# A nanobody against a Yersiniaceae DUF4258 protein

The target is a DUF4258 domain-containing protein from Yersiniaceae, possibly just one domain of it. Our binder, a 117-residue nanobody, is modelled on a site built from strands, loops and the start of a helix.

Target: MDFIPPDNISEFPLRPAAARALLQQLATSHTERIFLSAHVRQRMAERRISLRQILSVLGSRHSRFTEQPHLTPAGDWKLNMLGVAAGERIEVVVVLKRVANDPAALVVTVMIH

Starting binder: QVQLVESGGGLVQAGGSLRLSCAASGISGTLDIMAWYRQDPGKQRALVARIFLNGKAFYDDSVKGRFTISRDNAKNTVHLQMNSLKPEDTAVYYCNAEFLPREAHYWGQGTQVTVSS

Predicted starting complex, target first:
Amino acid sequence: MDFIPPDNISEFPLRPAAARALLQQLATSHTERIFLSAHVRQRMAERRISLRQILSVLGSRHSRFTEQPHLTPAGDWKLNMLGVAAGERIEVVVVLKRVANDPAALVVTVMIH
Amino acid sequence: QVQLVESGGGLVQAGGSLRLSCAASGISGTLDIMAWYRQDPGKQRALVARIFLNGKAFYDDSVKGRFTISRDNAKNTVHLQMNSLKPEDTAVYYCNAEFLPREAHYWGQGTQVTVSS
Repeated sequence: MDFIPPDNISEFPLRPAAARALLQQLATSHTERIFLSAHVRQRMAERRISLRQILSVLGSRHSRFTEQPHLTPAGDWKLNMLGVAAGERIEVVVVLKRVANDPAALVVTVMIH
Repeated sequence: QVQLVESGGGLVQAGGSLRLSCAASGISGTLDIMAWYRQDPGKQRALVARIFLNGKAFYDDSVKGRFTISRDNAKNTVHLQMNSLKPEDTAVYYCNAEFLPREAHYWGQGTQVTVSS
């Protein structure tokens, strides 16, 4: 099934609800569009955080923004979400790539609280 | 300093092929995203193809099935294989790379691709 982004993903500024809806869709139904930076892969190995835990935080309705979506200098939306997965409090830093027909989420880093 | 150097552009007849290459130097880590953009006179640069660290690639609709982006993570290089070229593919092509820990974008100087009828 082709990914179809929510209509409100293209609005400016990106509302937290639209960012959440996109991340929930990606984390639950389109995980192939969630990418890990080289940095986060190293952090995950060091802290023994799994991809499943990251997806759980991004896909959960109980996770909250610790940083609301804001524009980077490159024109991408950046945000932080905090949630609990497998007994760990995990903060996930995400960049959303906003090409209209090619949305993706790039996990920049994770932090354990 | 990080430098991106493109090569492989030139003049080719319609229906022909070109392979663009871009080598990154001056970086001690793996670039997270590499991409090719094109620029037409008086317009903003437009994404042609993007490739993520895991090898997953995305393409503009106008080039799907004709162009293939690939990368060599050990060498920090990205390539664009351009097949079945059309006059409409004529543009300056720019290599782009992103290093996310620093939210940094790097650009090459561009390489001209000209497709004659």

Numbering runs sequentially along each chain, rather than by an antibody scheme. Every structure and outcome here is a computed prediction that no experiment has verified. Each variant is compared with the parent sequence, meaning the best design so far.

## The helix and Phe35 side of the target

Is T30I+P101F+H105R predicted to improve on the parent sequence? Binder Thr30 grazes target Ala38, while binder Pro101 and His105 rest on target His39 and Ala74, respectively.

Prediction: No, a big step backward. The variant has no dependable placement, and no edit can be singled out.

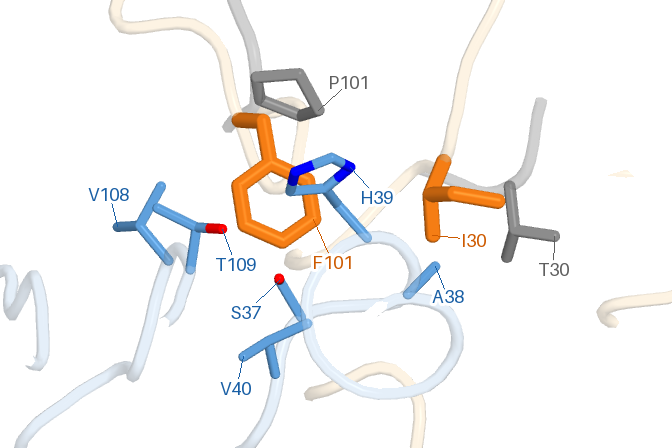
P101F and T30I near target Ala38, His39 and Val108, overlaid on the parent's pose, with old side chains gray, new ones orange and target residues blue. Only one of the repeated predictions is pictured each time, with dashes for its possible hydrogen bonds; some don't hold up in repeat predictions, and the text doesn't count them.

True or false: L53F weakens predicted binding? Binder Leu53, in CDR2, lies against target Ala38 and Arg41.

Prediction: True, it becomes much weaker. The model cannot settle on a pose, perhaps because a rigid ring fits poorly beside the helix.

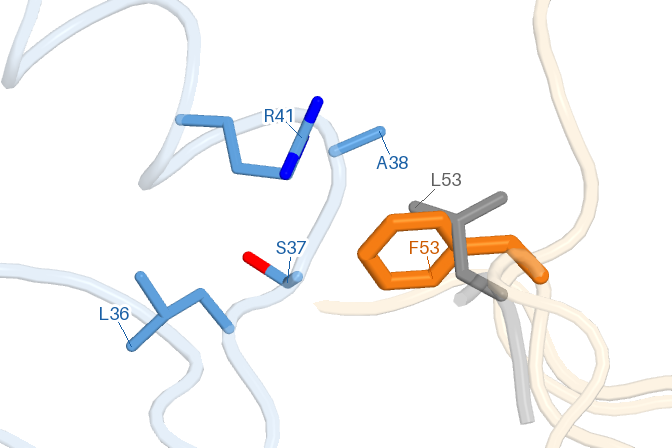
L53F beside target Ala38 and Arg41.

What outcome is expected for F52L+F99D+P101G? Binder Phe52 and Pro101 meet target Phe35 and His39, respectively; binder Phe99 has no lasting partner.

Prediction: Likely severely impaired, with no clear pose. Losing the rings at 52 and 101 may remove useful packing.

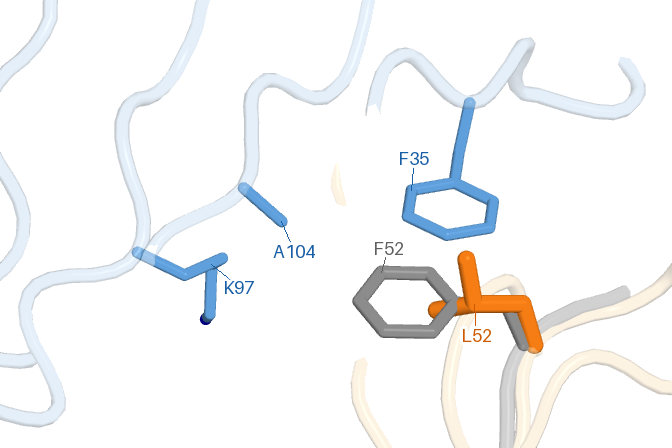
F52L near target Phe35 and Lys97, overlaid on the parent's pose.

Is F58H+E98D+P101Y predicted to bind tighter, looser or the same? Binder Phe58 touches target Phe35 and Asp102, and binder Pro101 touches target His39. Binder Glu98 forms a salt bridge with target Lys97, near the like-charged target Asp76.

Prediction: Far looser, and the docking becomes uncertain. A shorter acid might miss the lysine, though the other edits could matter as much.

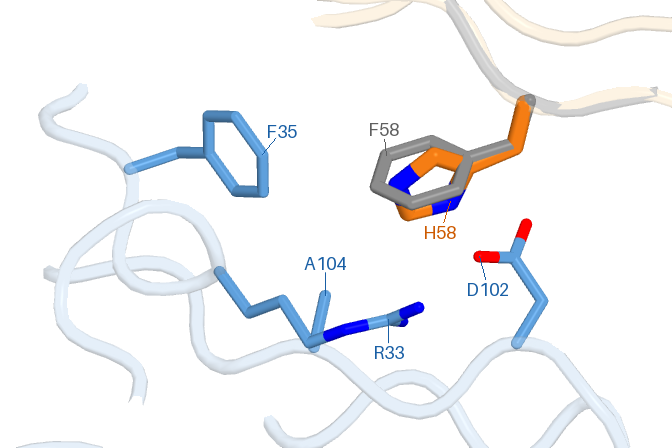
F58H near target Phe35 and Asp102, overlaid on the parent's pose.

## Across the target's strands

Does the model favor K56N+E98L+L100Y over the parent sequence? Binder Lys56 leans on target Phe35, binder Glu98 pairs with target Lys97, and binder Leu100 covers target Leu106 and Val108.

Prediction: No, it is a major setback, leaving no trustworthy pose. Leucine cannot keep the salt bridge, one possible cause.

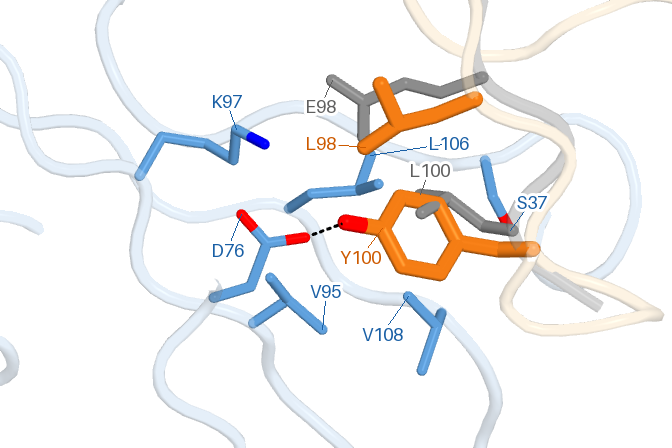
L100Y and E98L near target Lys97, Leu106 and Val108.

True or false: E98Y+L100I lowers predicted affinity? These CDR3 positions supply the bridge to target Lys97 and the packing on target Leu106 and Val108.

Prediction: True, and sharply. No convincing complex emerges; lost charge or altered branching could be responsible.

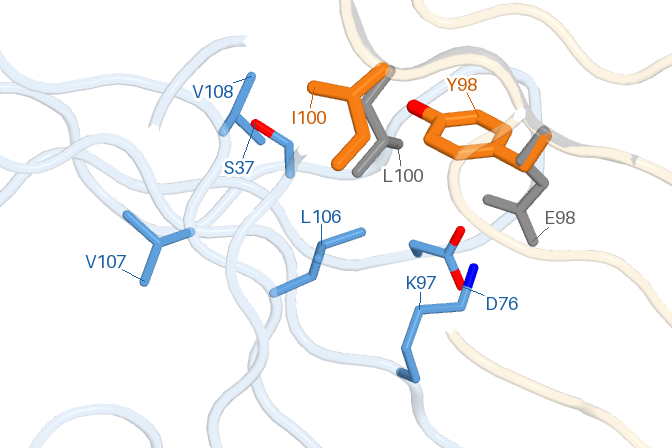
L100I and E98Y near target Lys97 and Leu106, overlaid on the parent's pose.

How is F58K expected to fare? Binder Phe58 sits against target Phe35 and Asp102.

Prediction: Likely much worse, with an unresolved pose. A positive charge apparently cannot replace the ring's packing, even near an aspartate.

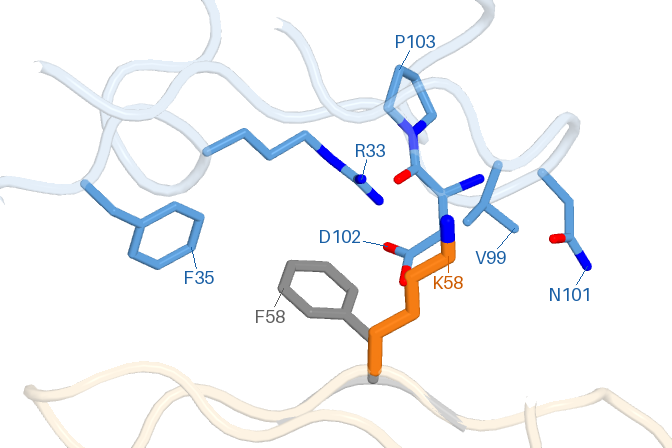
F58K near target Phe35 and Asp102, overlaid on the parent's pose.

What is the computed verdict on T30W+D32K+L100F: tighter, looser or the same? In CDR1, binder Thr30 skims target Ala38, while binder Asp32 touches target Ser37 and hydrogen-bonds to the backbone of target Ala38. Binder Leu100 covers target Leu106 and Val108.

Prediction: Much looser, without a reliable pose. An acid suits the exposed backbone NH groups at a helix's start, so reversing that charge may hurt, as may the added bulk.

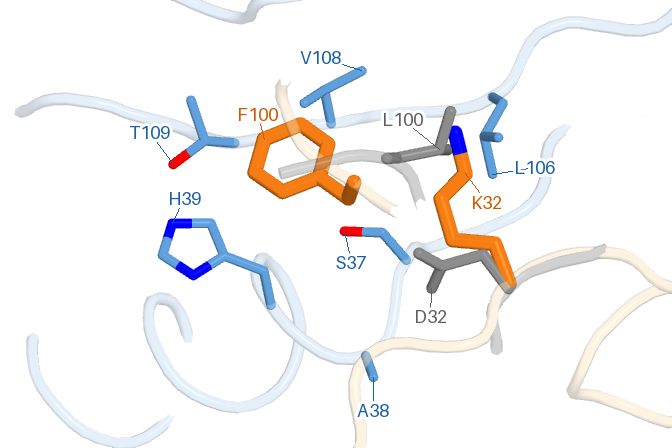
L100F and D32K near target Ser37, Ala38 and Leu106, overlaid on the parent's pose.

## Where CDR2 and CDR3 meet the target

Is F52I a predicted improvement? Binder Phe52 presses on the ring of target Phe35.

Prediction: No, a large step back. The binder finds no definite position, suggesting that hydrophobicity alone is insufficient here.

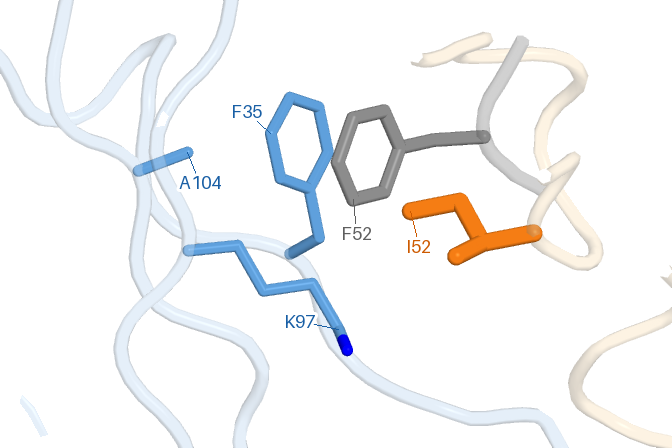
F52I beside target Phe35 and Lys97.

True or false: F52S, at that same contact with target Phe35, makes a weaker binder in the model?

Prediction: True, far weaker. The pose is again uncertain; small, polar serine probably leaves the target's ring uncovered.

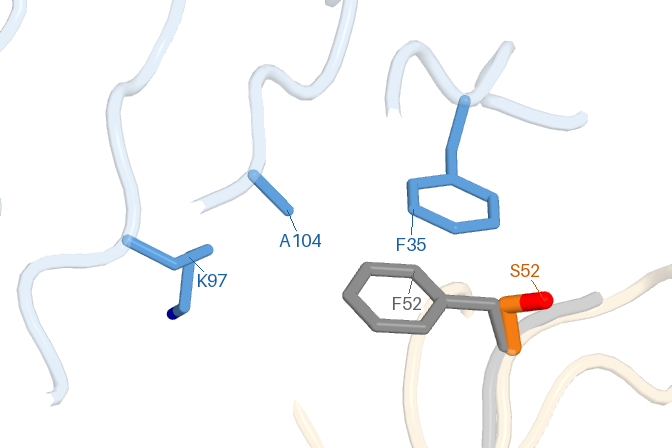
F52S near target Phe35, overlaid on the parent's pose.

What should we expect from R50W+L100R+H105F? Binder Arg50 sits near the like-charged target Lys97, binder Leu100 on target Leu106 and Val108, and binder His105 on target Ala74.

Prediction: Likely heavily impaired, with no credible docking. Placing a charge on the hydrophobic patch may outweigh any relief from repulsion.

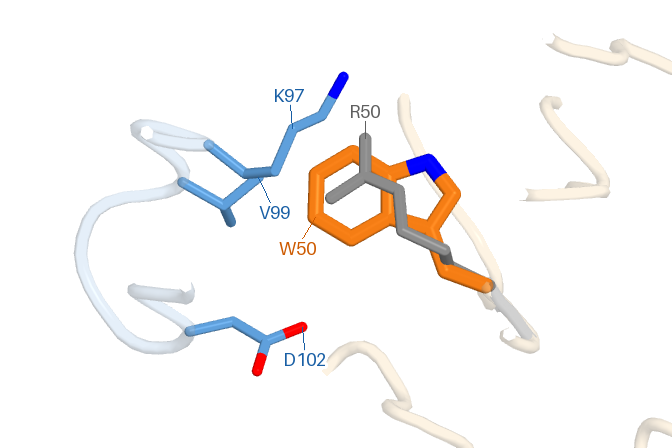
R50W near target Lys97 and Val99, overlaid on the parent's pose.

Does P101G come out tighter, looser or the same in the model? Binder Pro101 rests on target His39.

Prediction: Far looser, and the placement is unclear. Glycine offers no side chain to pack and may make CDR3 too flexible.

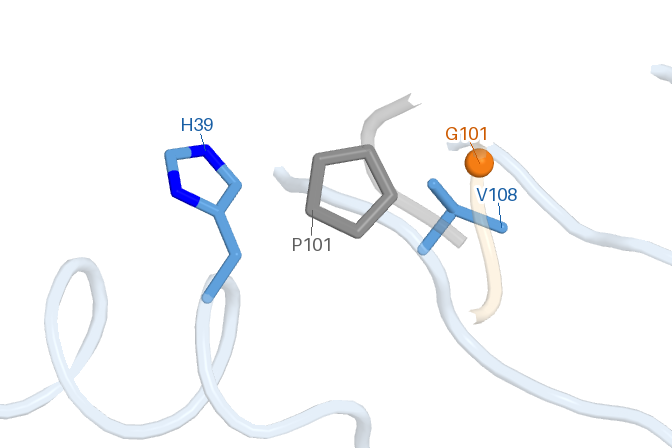
P101G beside target His39 and Val108.

Would L53I be predicted to beat the parent sequence? Binder Leu53 contacts target Ala38 and Arg41.

Prediction: No, it falls far behind, lacking a firm pose. With both isoleucine and phenylalanine faring poorly, leucine's particular shape seems to matter.

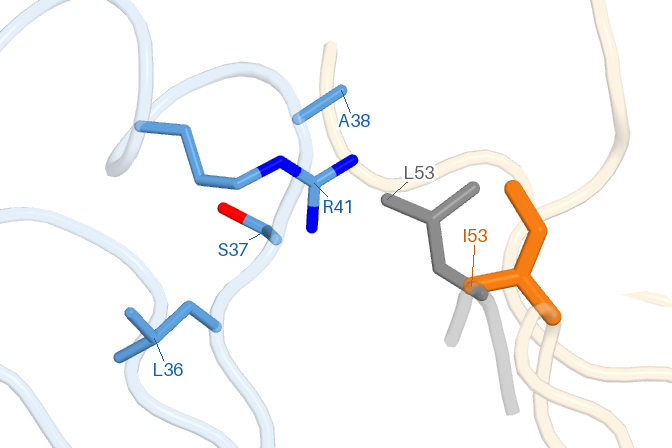
L53I beside target Ala38 and Arg41.

## The target's Asp76 and Lys78 edge and its surroundings

True or false: E103Y weakens modelled binding? Binder Glu103, in CDR3, lies along target Lys78 and forms a salt bridge with it.

Prediction: False, it becomes stronger. Binder Tyr103 gives up the bridge but packs against target Lys78, Val95 and Val108. The pose shifts, bringing binder Phe52 onto target Leu106 and binder Leu100 onto target Ser37. Broader packing may explain the gain, and E103Y joins the parent sequence.

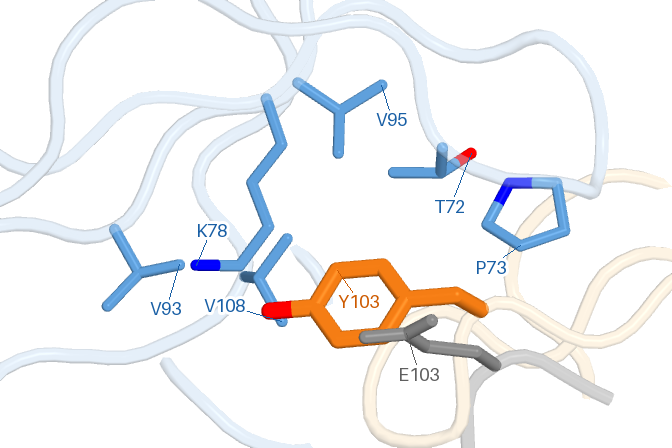
E103Y among target Lys78, Val95 and Val108.

What is the expected outcome of P101F+H105R on this parent sequence? Binder Pro101 touches target His39, and binder His105 now hydrogen-bonds to target Asp76.

Prediction: Likely improved, and both edits carry forward. Binder Phe101 reaches target His39, Val108 and Thr109. Binder Arg105 forms a salt bridge with target Asp76 and a hydrogen bond to the backbone of target Ala74, despite the positive target Lys97 nearby. These gains seem to outweigh binder Leu100 losing target Val108 and binder Tyr103 losing target Val95.

The same pair fares badly alongside T30I in the opening variant. That casts suspicion on T30I, although the parent sequence also differs.

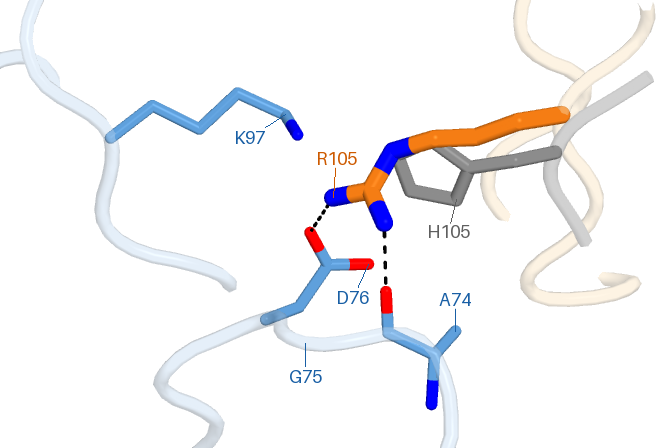
H105R beside target Ala74, Asp76 and Lys97.

Is K56R+F99D+Y103E computed to be tighter, looser or the same? Binder Lys56 touches target Phe35, binder Phe99 has no regular contact, and binder Tyr103 rests on target Lys78.

Prediction: Tighter, and all three edits are kept. Binder Arg56 holds on to target Phe35 and adds a hydrogen bond to the backbone of target Glu32, though near the like-charged target Arg33. Binder Glu103 restores the bridge to target Lys78, and binder Leu100 regains target Val108. The added polar bonds may help, but the credit cannot be divided. Binder Asp99 makes no lasting contact, so contacts leave its role unexplained.

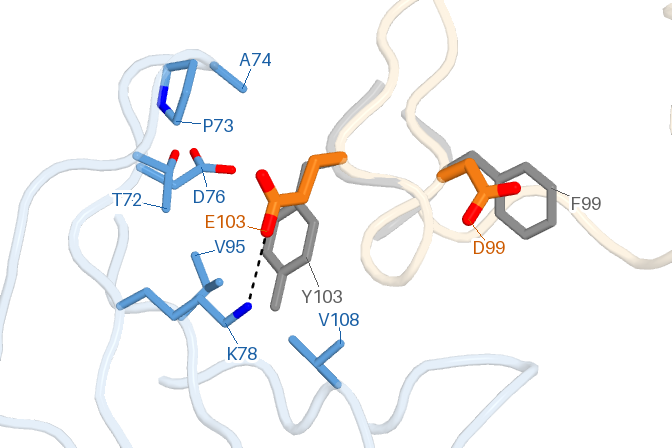
Y103E and F99D with target Asp76, Lys78 and Val108.

Is R50G+F52K predicted to improve on this parent sequence? Binder Arg50 only brushes target Arg98 and Val99, while binder Phe52 contacts target Phe35, Val99 and Leu106.

Prediction: No, a steep decline with no settled pose, so the parent sequence stays. Lysine probably suits that hydrophobic cluster poorly, though glycine may contribute.

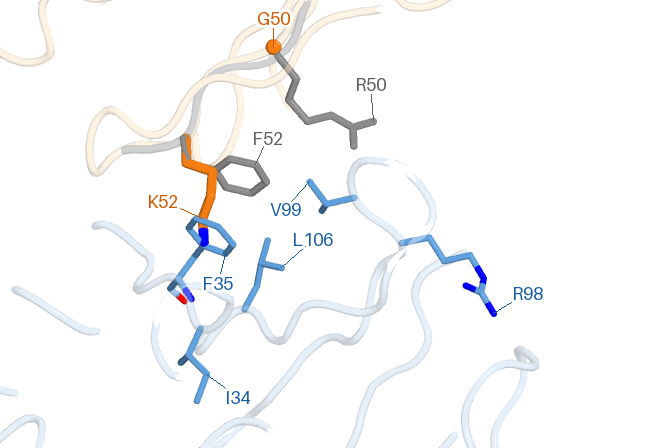
F52K and R50G near target Phe35, Val99 and Leu106, overlaid on the parent's pose.

## What the target wants

The best design carries K56R+F99D+P101F+H105R, with position 103 back at glutamate. It is predicted to bind far better than the start, with a confidently modelled interface.

Final binder: QVQLVESGGGLVQAGGSLRLSCAASGISGTLDIMAWYRQDPGKQRALVARIFLNGRAFYDDSVKGRFTISRDNAKNTVHLQMNSLKPEDTAVYYCNAEDLFREARYWGQGTQVTVSS

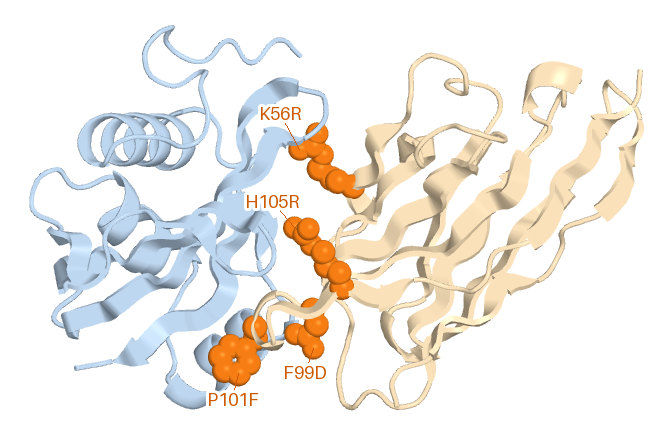
The final complex, with the target pale blue, the binder pale orange and side chains that differ from the start as orange spheres.

The predictions favor a hydrophobic center: binder Phe52 and Phe58 on target Phe35 and Val99, binder Leu53 against the helix, and binder Ile33 and Leu100 on target Leu106. At binder position 101, they favor phenylalanine reaching target His39 and Val108, tested only alongside other edits.

Around that center, they favor matched polar partners. Binder Glu98, Glu103 and Arg105 pair with target Lys97, Lys78 and Asp76, respectively, while binder Asp32 and Arg56 hydrogen-bond to the target backbone. Position 103 also accommodates tyrosine.

The clearest things to avoid in the binder, judging by single edits, are isoleucine or serine at 52, phenylalanine or isoleucine at 53, lysine at 58 and glycine at 101. Replacing binder Asp32, Glu98 or Leu100 also looks risky, though that evidence comes only from combined edits.